Mutating an antibody Fv against a Meloidogyne NADAR domain-containing protein

The starting design was an antibody Fv that sat on a mostly helical face of a NADAR domain-containing protein from Meloidogyne, with the heavy chain making most of the contact. All structures and binding changes described here were predicted by a computational model, and none was observed in an experiment.

Target sequence, possibly a single domain of the protein: MIPFYSTTKEYFQFSNFHLVKFNIEGKVYLSTENYYQSSKAEFFNATNEIIAKISNEKPPIAKSLAHQIEINSPLTKIIDWQAVKVNIMKKGLEAKFSQNHELLNLLLLRRIKLLWKPRHQIPSGRWS

Starting Fv: VH: EVQLVESGGGLVQPGGSLRLSCAASGYTSRFRFINWVRQAPGKGLEWMGWIFPASDFPIYADSVKGRFTFSLDTSKSTAYLQMNSLRAEDTAVYYCARGDGESPMEYWGQGTLVTVSS VL: DIQMTQSPSSLSASVGDRVTITCKASQNINSYLAWYQQKPGKAPKALIYSASTLQSGVPYRFSGSGSGTDFTLTISSLQPEDFATYYCQQYYSSLPTFGQGTKVEIK

Structure prediction before any mutation:
Amino acid sequence: MIPFYSTTKEYFQFSNFHLVKFNIEGKVYLSTENYYQSSKAEFFNATNEIIAKISNEKPPIAKSLAHQIEINSPLTKIIDWQAVKVNIMKKGLEAKFSQNHELLNLLLLRRIKLLWKPRHQIPSGRWS
Amino acid sequence: EVQLVESGGGLVQPGGSLRLSCAASGYTSRFRFINWVRQAPGKGLEWMGWIFPASDFPIYADSVKGRFTFSLDTSKSTAYLQMNSLRAEDTAVYYCARGDGESPMEYWGQGTLVTVSS
Amino acid sequence: DIQMTQSPSSLSASVGDRVTITCKASQNINSYLAWYQQKPGKAPKALIYSASTLQSGVPYRFSGSGSGTDFTLTISSLQPEDFATYYCQQYYSSLPTFGQGTKVEIK
Repeated sequence: MIPFYSTTKEYFQFSNFHLVKFNIEGKVYLSTENYYQSSKAEFFNATNEIIAKISNEKPPIAKSLAHQIEINSPLTKIIDWQAVKVNIMKKGLEAKFSQNHELLNLLLLRRIKLLWKPRHQIPSGRWS
Repeated sequence: EVQLVESGGGLVQPGGSLRLSCAASGYTSRFRFINWVRQAPGKGLEWMGWIFPASDFPIYADSVKGRFTFSLDTSKSTAYLQMNSLRAEDTAVYYCARGDGESPMEYWGQGTLVTVSS
Repeated sequence: DIQMTQSPSSLSASVGDRVTITCKASQNINSYLAWYQQKPGKAPKALIYSASTLQSGVPYRFSGSGSGTDFTLTISSLQPEDFATYYCQQYYSSLPTFGQGTKVEIK
């Protein structure tokens, strides 16, 4: 799994909060975070109005809204969510990168650049 | 109009396998959950499990866990129920049921009969 | 699992009667309760969700009430097409469960 939060500006496009549109099952999402949090709200039986709001909010607000729904849900359902949530993130990321070729190309170029980068080695001319 | 059509039912011997399909049409929004529900002759409704399209993750009732597998092909708008190690008590009409919002099972197919008999 | 117990298991009524069916959950399900109607040889039909919200196209003679553990389906004036079996179903947990059903028969 590729890390989806980055400490550098070069890779801000891989953040779940990065705004880039993609389509899943006929619905357009603004970010991986909006997809994840709206799907979380669906799992916890939120109203269609709240789900629509989460789908269209800024990612930090979408996250906060879905969290409030989760904490008001039964413990057994919160436990089941732990198994479900990984596949939701996977599905969102696959759609994001497969539908945005510019982002996919950037990812592939970064992986090639990392593979060609010289590794640091301890100099062999200094026996210690 | 939303329509669900189950297919693939029939007569099968104990220990056999069968694959059911649930094809959906006429919908304009994503369903939240796709449920499988069965009804033995003269009996009530028994929920068997669901698959959550947002994650493709299934949850099963204990009665079918380990023997039945749910899957989706979203490109064909079709859910599948693979049944293995069938028993006489699995004889039932099998329904798929879906909701397009806050109603958990708003739409039902007509059902497909599975008969497990030697 | 959350068990759903319906009462009565069956009843006989005449056209025009007020019919009441109850559904009791083994634990609090808030208002995550649905009602279904099923006629012989037919698929179930959704009537009510969220305990009291009528499905689109369902006649207003059907109403639902309750929250927590105790729920009621009411048919205010029974019609010939209402003779059927009625099921409640909780969807509060990840493992939805149905009541055993209530058969409404012609008297």

Binder residues carry H: or L: for the heavy or light chain, and target residues have no prefix. Numbering is sequential along each chain and follows no antibody scheme.

In the middle of the site, H:F33, H:W50 and H:F52 gathered around F43. H:R30 formed a salt bridge with E42, and H:R32 lay against the same glutamate. CDR-H2 followed the helix running through D80, V84 and I88, with H:D56 pairing with K91. From CDR-H3, H:E102 rested on T47, while CDR-L3 reached N45, P74 and D80.

The first mutant was H:G101S/L:Y91E/L:S94Y. H:G101 had only grazed N48, L:Y91 had hydrogen bonded to N45 through its backbone, and L:S94 had sat against D80 and hydrogen bonded to it. Predicted affinity fell sharply relative to the start. The model could not place this mutant with confidence, so there were no new contacts to read. A tyrosine may have been too large for the spot beside D80, but any of the mutations could have been responsible.

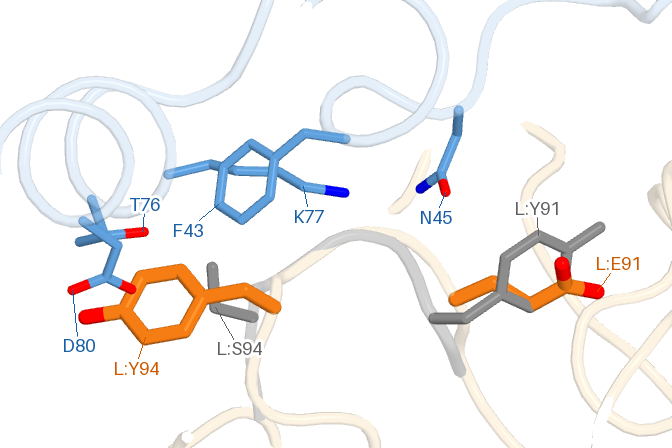
L:S94Y and L:Y91E laid onto the starting pose near F43, N45 and D80, with old side chains in gray, new ones in orange and target residues in blue. These views use one predicted model apiece and draw its polar contacts as dashes; some don't hold up in repeat predictions, and the text doesn't count them.

H:R32D/H:F52W changed an arginine that lay on E42 and hydrogen bonded to N48 and the A46 backbone, along with a phenylalanine that touched E42, F43, V84 and I88. The pair underperformed the starting design in silico by a wide margin. No reliable pose emerged. Aspartate could have been repelled by E42 and tryptophan could have crowded the hydrophobic patch, though the effects were not separable.

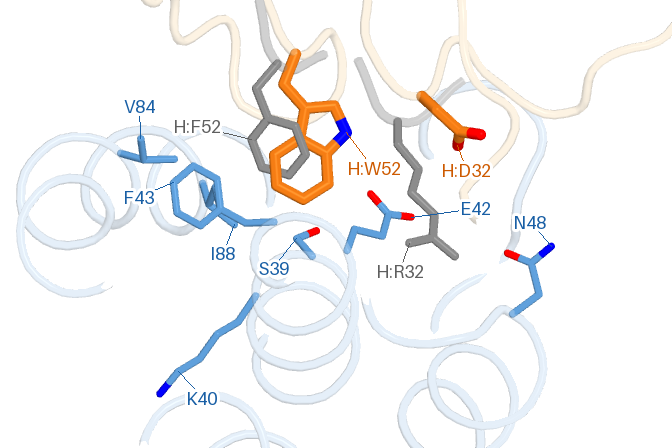
H:R32D and H:F52W overlaid on the starting pose, with E42, F43, N48, V84 and I88.

H:R32K exchanged that same arginine, with its contacts to E42, A46 and N48, for lysine. The modelled interaction got much weaker, and the binder's placement became uncertain. Positive charge alone was apparently not enough. Arginine's flat guanidinium group can donate hydrogen bonds across a wider span than lysine's amine, which may have mattered for reaching both A46 and N48.

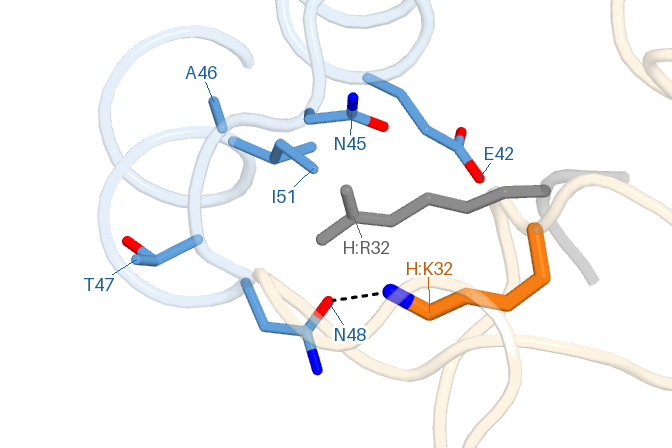
H:R32K beside E42, A46, T47 and N48.

In H:G101L, leucine replaced the CDR-H3 glycine that had brushed N48. Predicted affinity dropped far below that of the start, with no dependable pose to inspect. Glycine permits backbone shapes and close approaches that other residues do not, so the loop may have had no room for a side chain here. That would also fit the earlier mutant containing H:G101S.

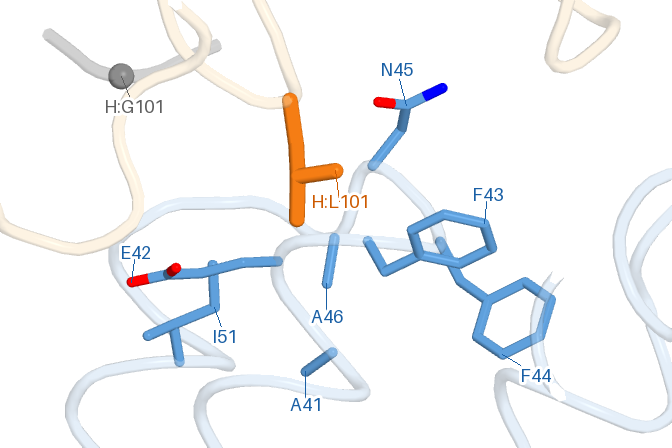
H:G101L laid onto the starting pose, with the target stretch from A41 to A46 and with I51.

H:R32Y/H:F33H/H:F52L altered the arginine at E42, A46 and N48 together with both phenylalanines on F43, of which H:F52 also met E42, V84 and I88. This mutant greatly underperformed the starting design in silico. Its position on the target was unresolved. Losing the arginine might have been enough, judging from H:R32K, and reduced aromatic packing around F43 may have added to the cost.

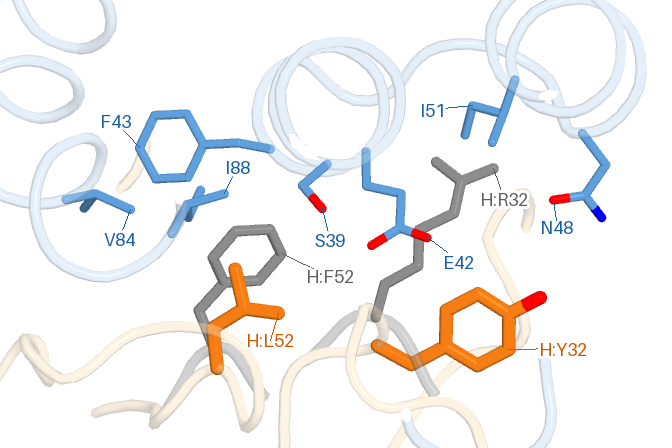
H:R32Y and H:F52L superimposed on the starting pose among E42, F43, N48, V84 and I88.

L:L95R changed a CDR-L3 leucine that had made no consistent contact with the target. Predicted affinity rose a great deal, and this became the best design so far. The arginine formed a salt bridge with D80. The likely benefit was that a long, positive side chain reached an acidic residue without sacrificing an existing contact.

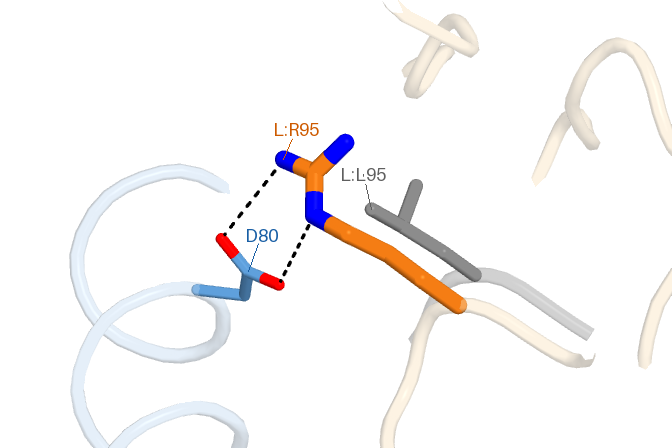
L:L95R and the target's D80.

On that background came H:I59Y/H:E102D. H:I59 had leaned on D80, while H:E102 had touched T47 and, in this design, hydrogen bonded to the N48 backbone. The modelled interaction got stronger, and both mutations were carried forward. H:Y59 kept the packing on D80 and added a hydrogen bond, as suits a hydroxyl next to a carboxylate. H:D102 retained the glutamate's contacts and also settled against N48. Elsewhere, H:S55 gained a hydrogen bond to the V84 backbone, but L:S94 stopped packing against D80 and L:R95 lost its salt bridge. The tyrosine may have taken over as a partner for D80, although neither mutation was tested alone.

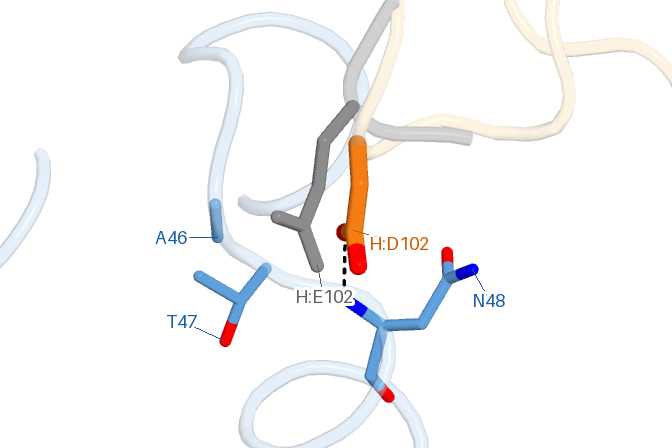
H:E102D next to A46, T47 and N48.

H:F57D/H:D102E/L:Y91W followed. H:F57 had covered A83 and V84, H:D102 had engaged T47 and N48, and L:Y91 had made its backbone hydrogen bond to N45. The mutant outperformed the best design so far in silico and replaced it. H:D57 lay against V84 and N87 and hydrogen bonded to N87. The restored H:E102 gave up only the packing on N48, and L:W91 added packing on N45 to the backbone bond. H:R30 switched its hydrogen bond from Y29 to Y35, H:F52 picked up contact with I88, and H:S55 traded its bond to V84 for packing on N87. A polar partner for the N87 amide was a plausible source of the gain, but it was not isolated.

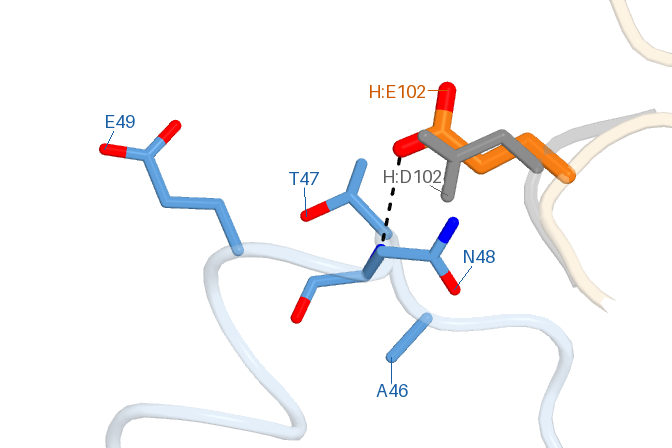
H:D102E with A46, T47, N48 and E49.

H:A54S/H:S55H changed adjacent CDR-H2 residues. The backbone of H:A54 had hydrogen bonded to Y35, and H:S55 had nestled among V84, N87 and I88. Against the best design so far, predicted affinity fell steeply. The model settled on no trustworthy arrangement. This turn ran close to the target helix, so larger side chains, histidine especially, may not have fitted.

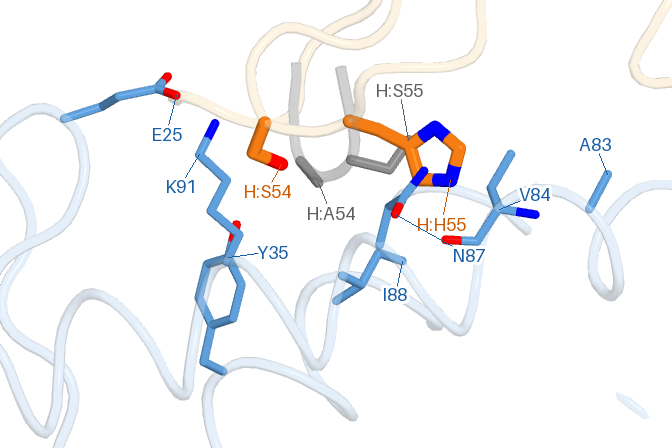
H:A54S and H:S55H laid onto the parent design's pose near Y35, V84, N87 and I88.

H:D100G/L:W91Y removed an aspartate that only skimmed N48 and returned the tryptophan on N45 to tyrosine. Predicted affinity was essentially unchanged, and the mutant was not kept. H:G100 still skimmed N48, while L:Y91 held the backbone hydrogen bond to N45 without the packing. Unless opposing effects cancelled, neither the aspartate side chain nor the larger ring contributed much.

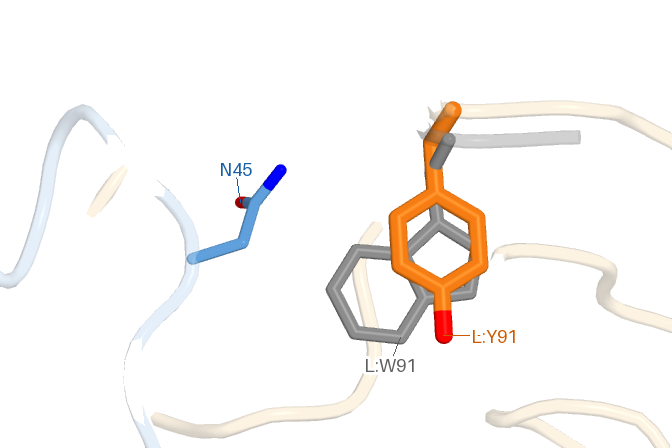
L:W91Y beside N45.

In H:D57H/H:Y59S/L:Y92R, the outgoing residues were the aspartate on V84 and N87, the heavy-chain tyrosine on D80 and the light-chain tyrosine on P74. The modelled interaction got weaker than in the best design so far. H:H57 touched A83 and V84 but made no hydrogen bond to N87, H:S59 had no lasting contact, and L:R92 still rested on P74. H:S55 regained its bond to the V84 backbone but left N87, H:R30 lost its bond to Y35, and H:F52 came off I88. Giving up the hydrogen bonds to N87 and D80 was a reasonable explanation, with serine probably too short to reach D80.

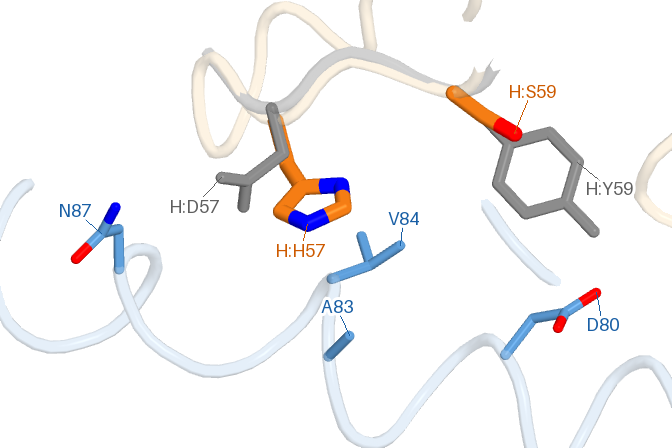
H:D57H and H:Y59S with D80, A83, V84 and N87.

H:A54F/L:Y92L replaced the alanine whose backbone bonded to Y35 and the tyrosine lying on P74. In silico, it heavily underperformed the best design so far. H:F54 packed against I88 but lost the bond to Y35, and L:L92 left P74 for a glancing contact with T76. Also gone were the H:R30 bond to Y35 and the packing of H:F52 on I88 and H:S55 on V84. The new ring may have displaced its neighbours, though the loss at P74 could also have mattered.

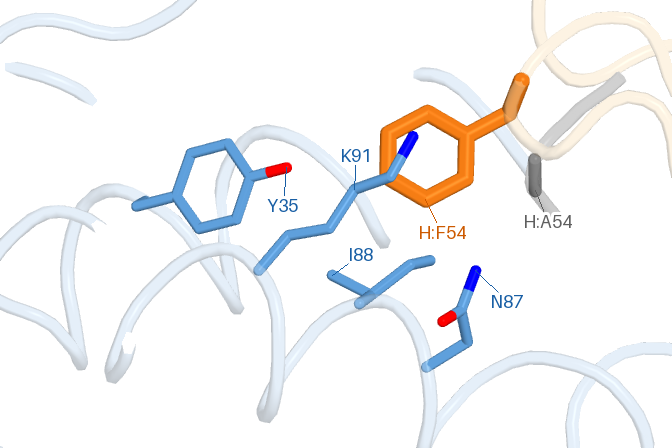
H:A54F near Y35, N87, I88 and K91, with the earlier binder laid onto the mutant's pose.

H:R30N/H:F33Y/H:Y59H involved an arginine that touched E25, hydrogen bonded to Y35 and paired with E42, while lying near the like charge of K91. H:F33 had contacted F43, and H:Y59 had bonded to D80. Predicted affinity fell far below the best design so far, and no pose was convincing. Any relief of repulsion from K91 was presumably outweighed, whether by removal of the salt bridge or by the altered rings.

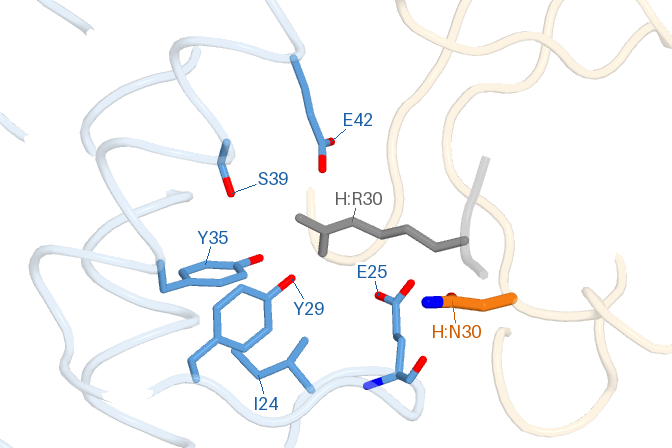
H:R30N overlaid on the parent design's pose, with E25, Y29, Y35 and E42.

H:R32K/H:F33Y/H:D57P changed the arginine at E42, A46 and N48, the phenylalanine on F43 and the aspartate on V84 and N87. The modelled interaction became much weaker than in the best design so far. The mutant could not be positioned reliably. H:R32K had already been costly alone, so this said little about the added hydroxyl or the proline.

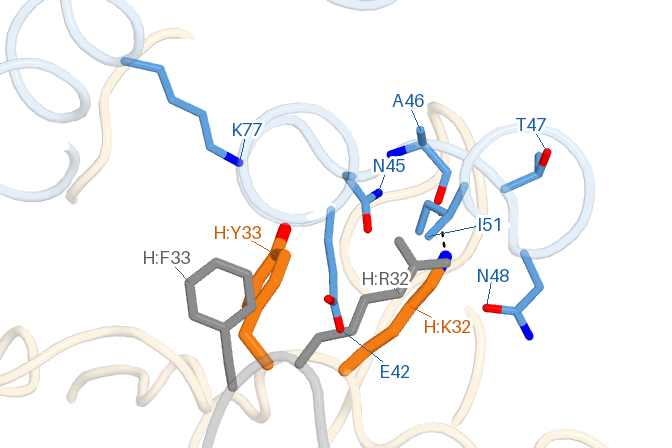
H:R32K and H:F33Y with E42, N45, A46, N48 and K77.

The best design overall carried H:F57D/H:I59Y/L:Y91W/L:L95R, with H:E102 back at its original identity. It far outperformed the start in silico, and its interface was predicted with confidence.

Final Fv: VH: EVQLVESGGGLVQPGGSLRLSCAASGYTSRFRFINWVRQAPGKGLEWMGWIFPASDDPYYADSVKGRFTFSLDTSKSTAYLQMNSLRAEDTAVYYCARGDGESPMEYWGQGTLVTVSS VL: DIQMTQSPSSLSASVGDRVTITCKASQNINSYLAWYQQKPGKAPKALIYSASTLQSGVPYRFSGSGSGTDFTLTISSLQPEDFATYYCQQWYSSRPTFGQGTKVEIK

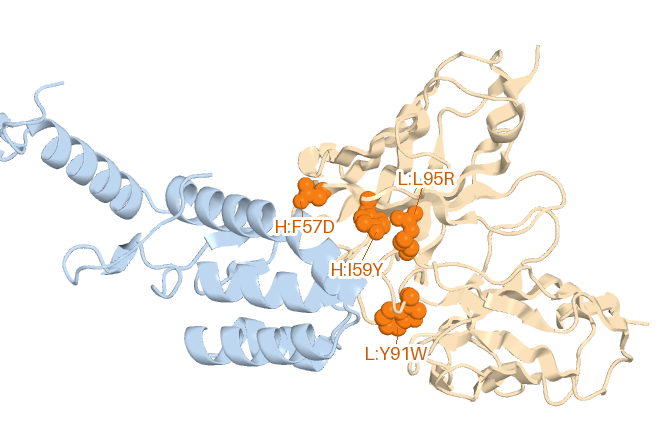
The whole final complex, with the target in pale blue, the binder in pale orange and side chains that differ from the start as orange spheres.

For this target, the predictions favored an aromatic core of H:F33, H:W50 and H:F52 around F43, flanked by H:R30 and H:R32 at E42 and the acidic H:D56 at K91. Within that set, only H:R32 was tested alone, and H:W50 and H:D56 were never varied. Predicted gains came with polar partners for the target helix, namely tyrosine at H:59 for D80 and aspartate at H:57 for N87, each introduced alongside other mutations. Arginine at L:95 gave the clearest gain, although its salt bridge did not persist and the final contacts did not explain its later role. Either tyrosine or tryptophan seemed acceptable at L:91.

The predictions argued against replacing H:R32, even with lysine, and against adding bulk at H:G101. Less directly, the combined mutants favored keeping H:A54, H:S55 and L:S94 small, leaving the rings around F43 intact, and preserving the polar contacts to Y35, E42, D80 and N87.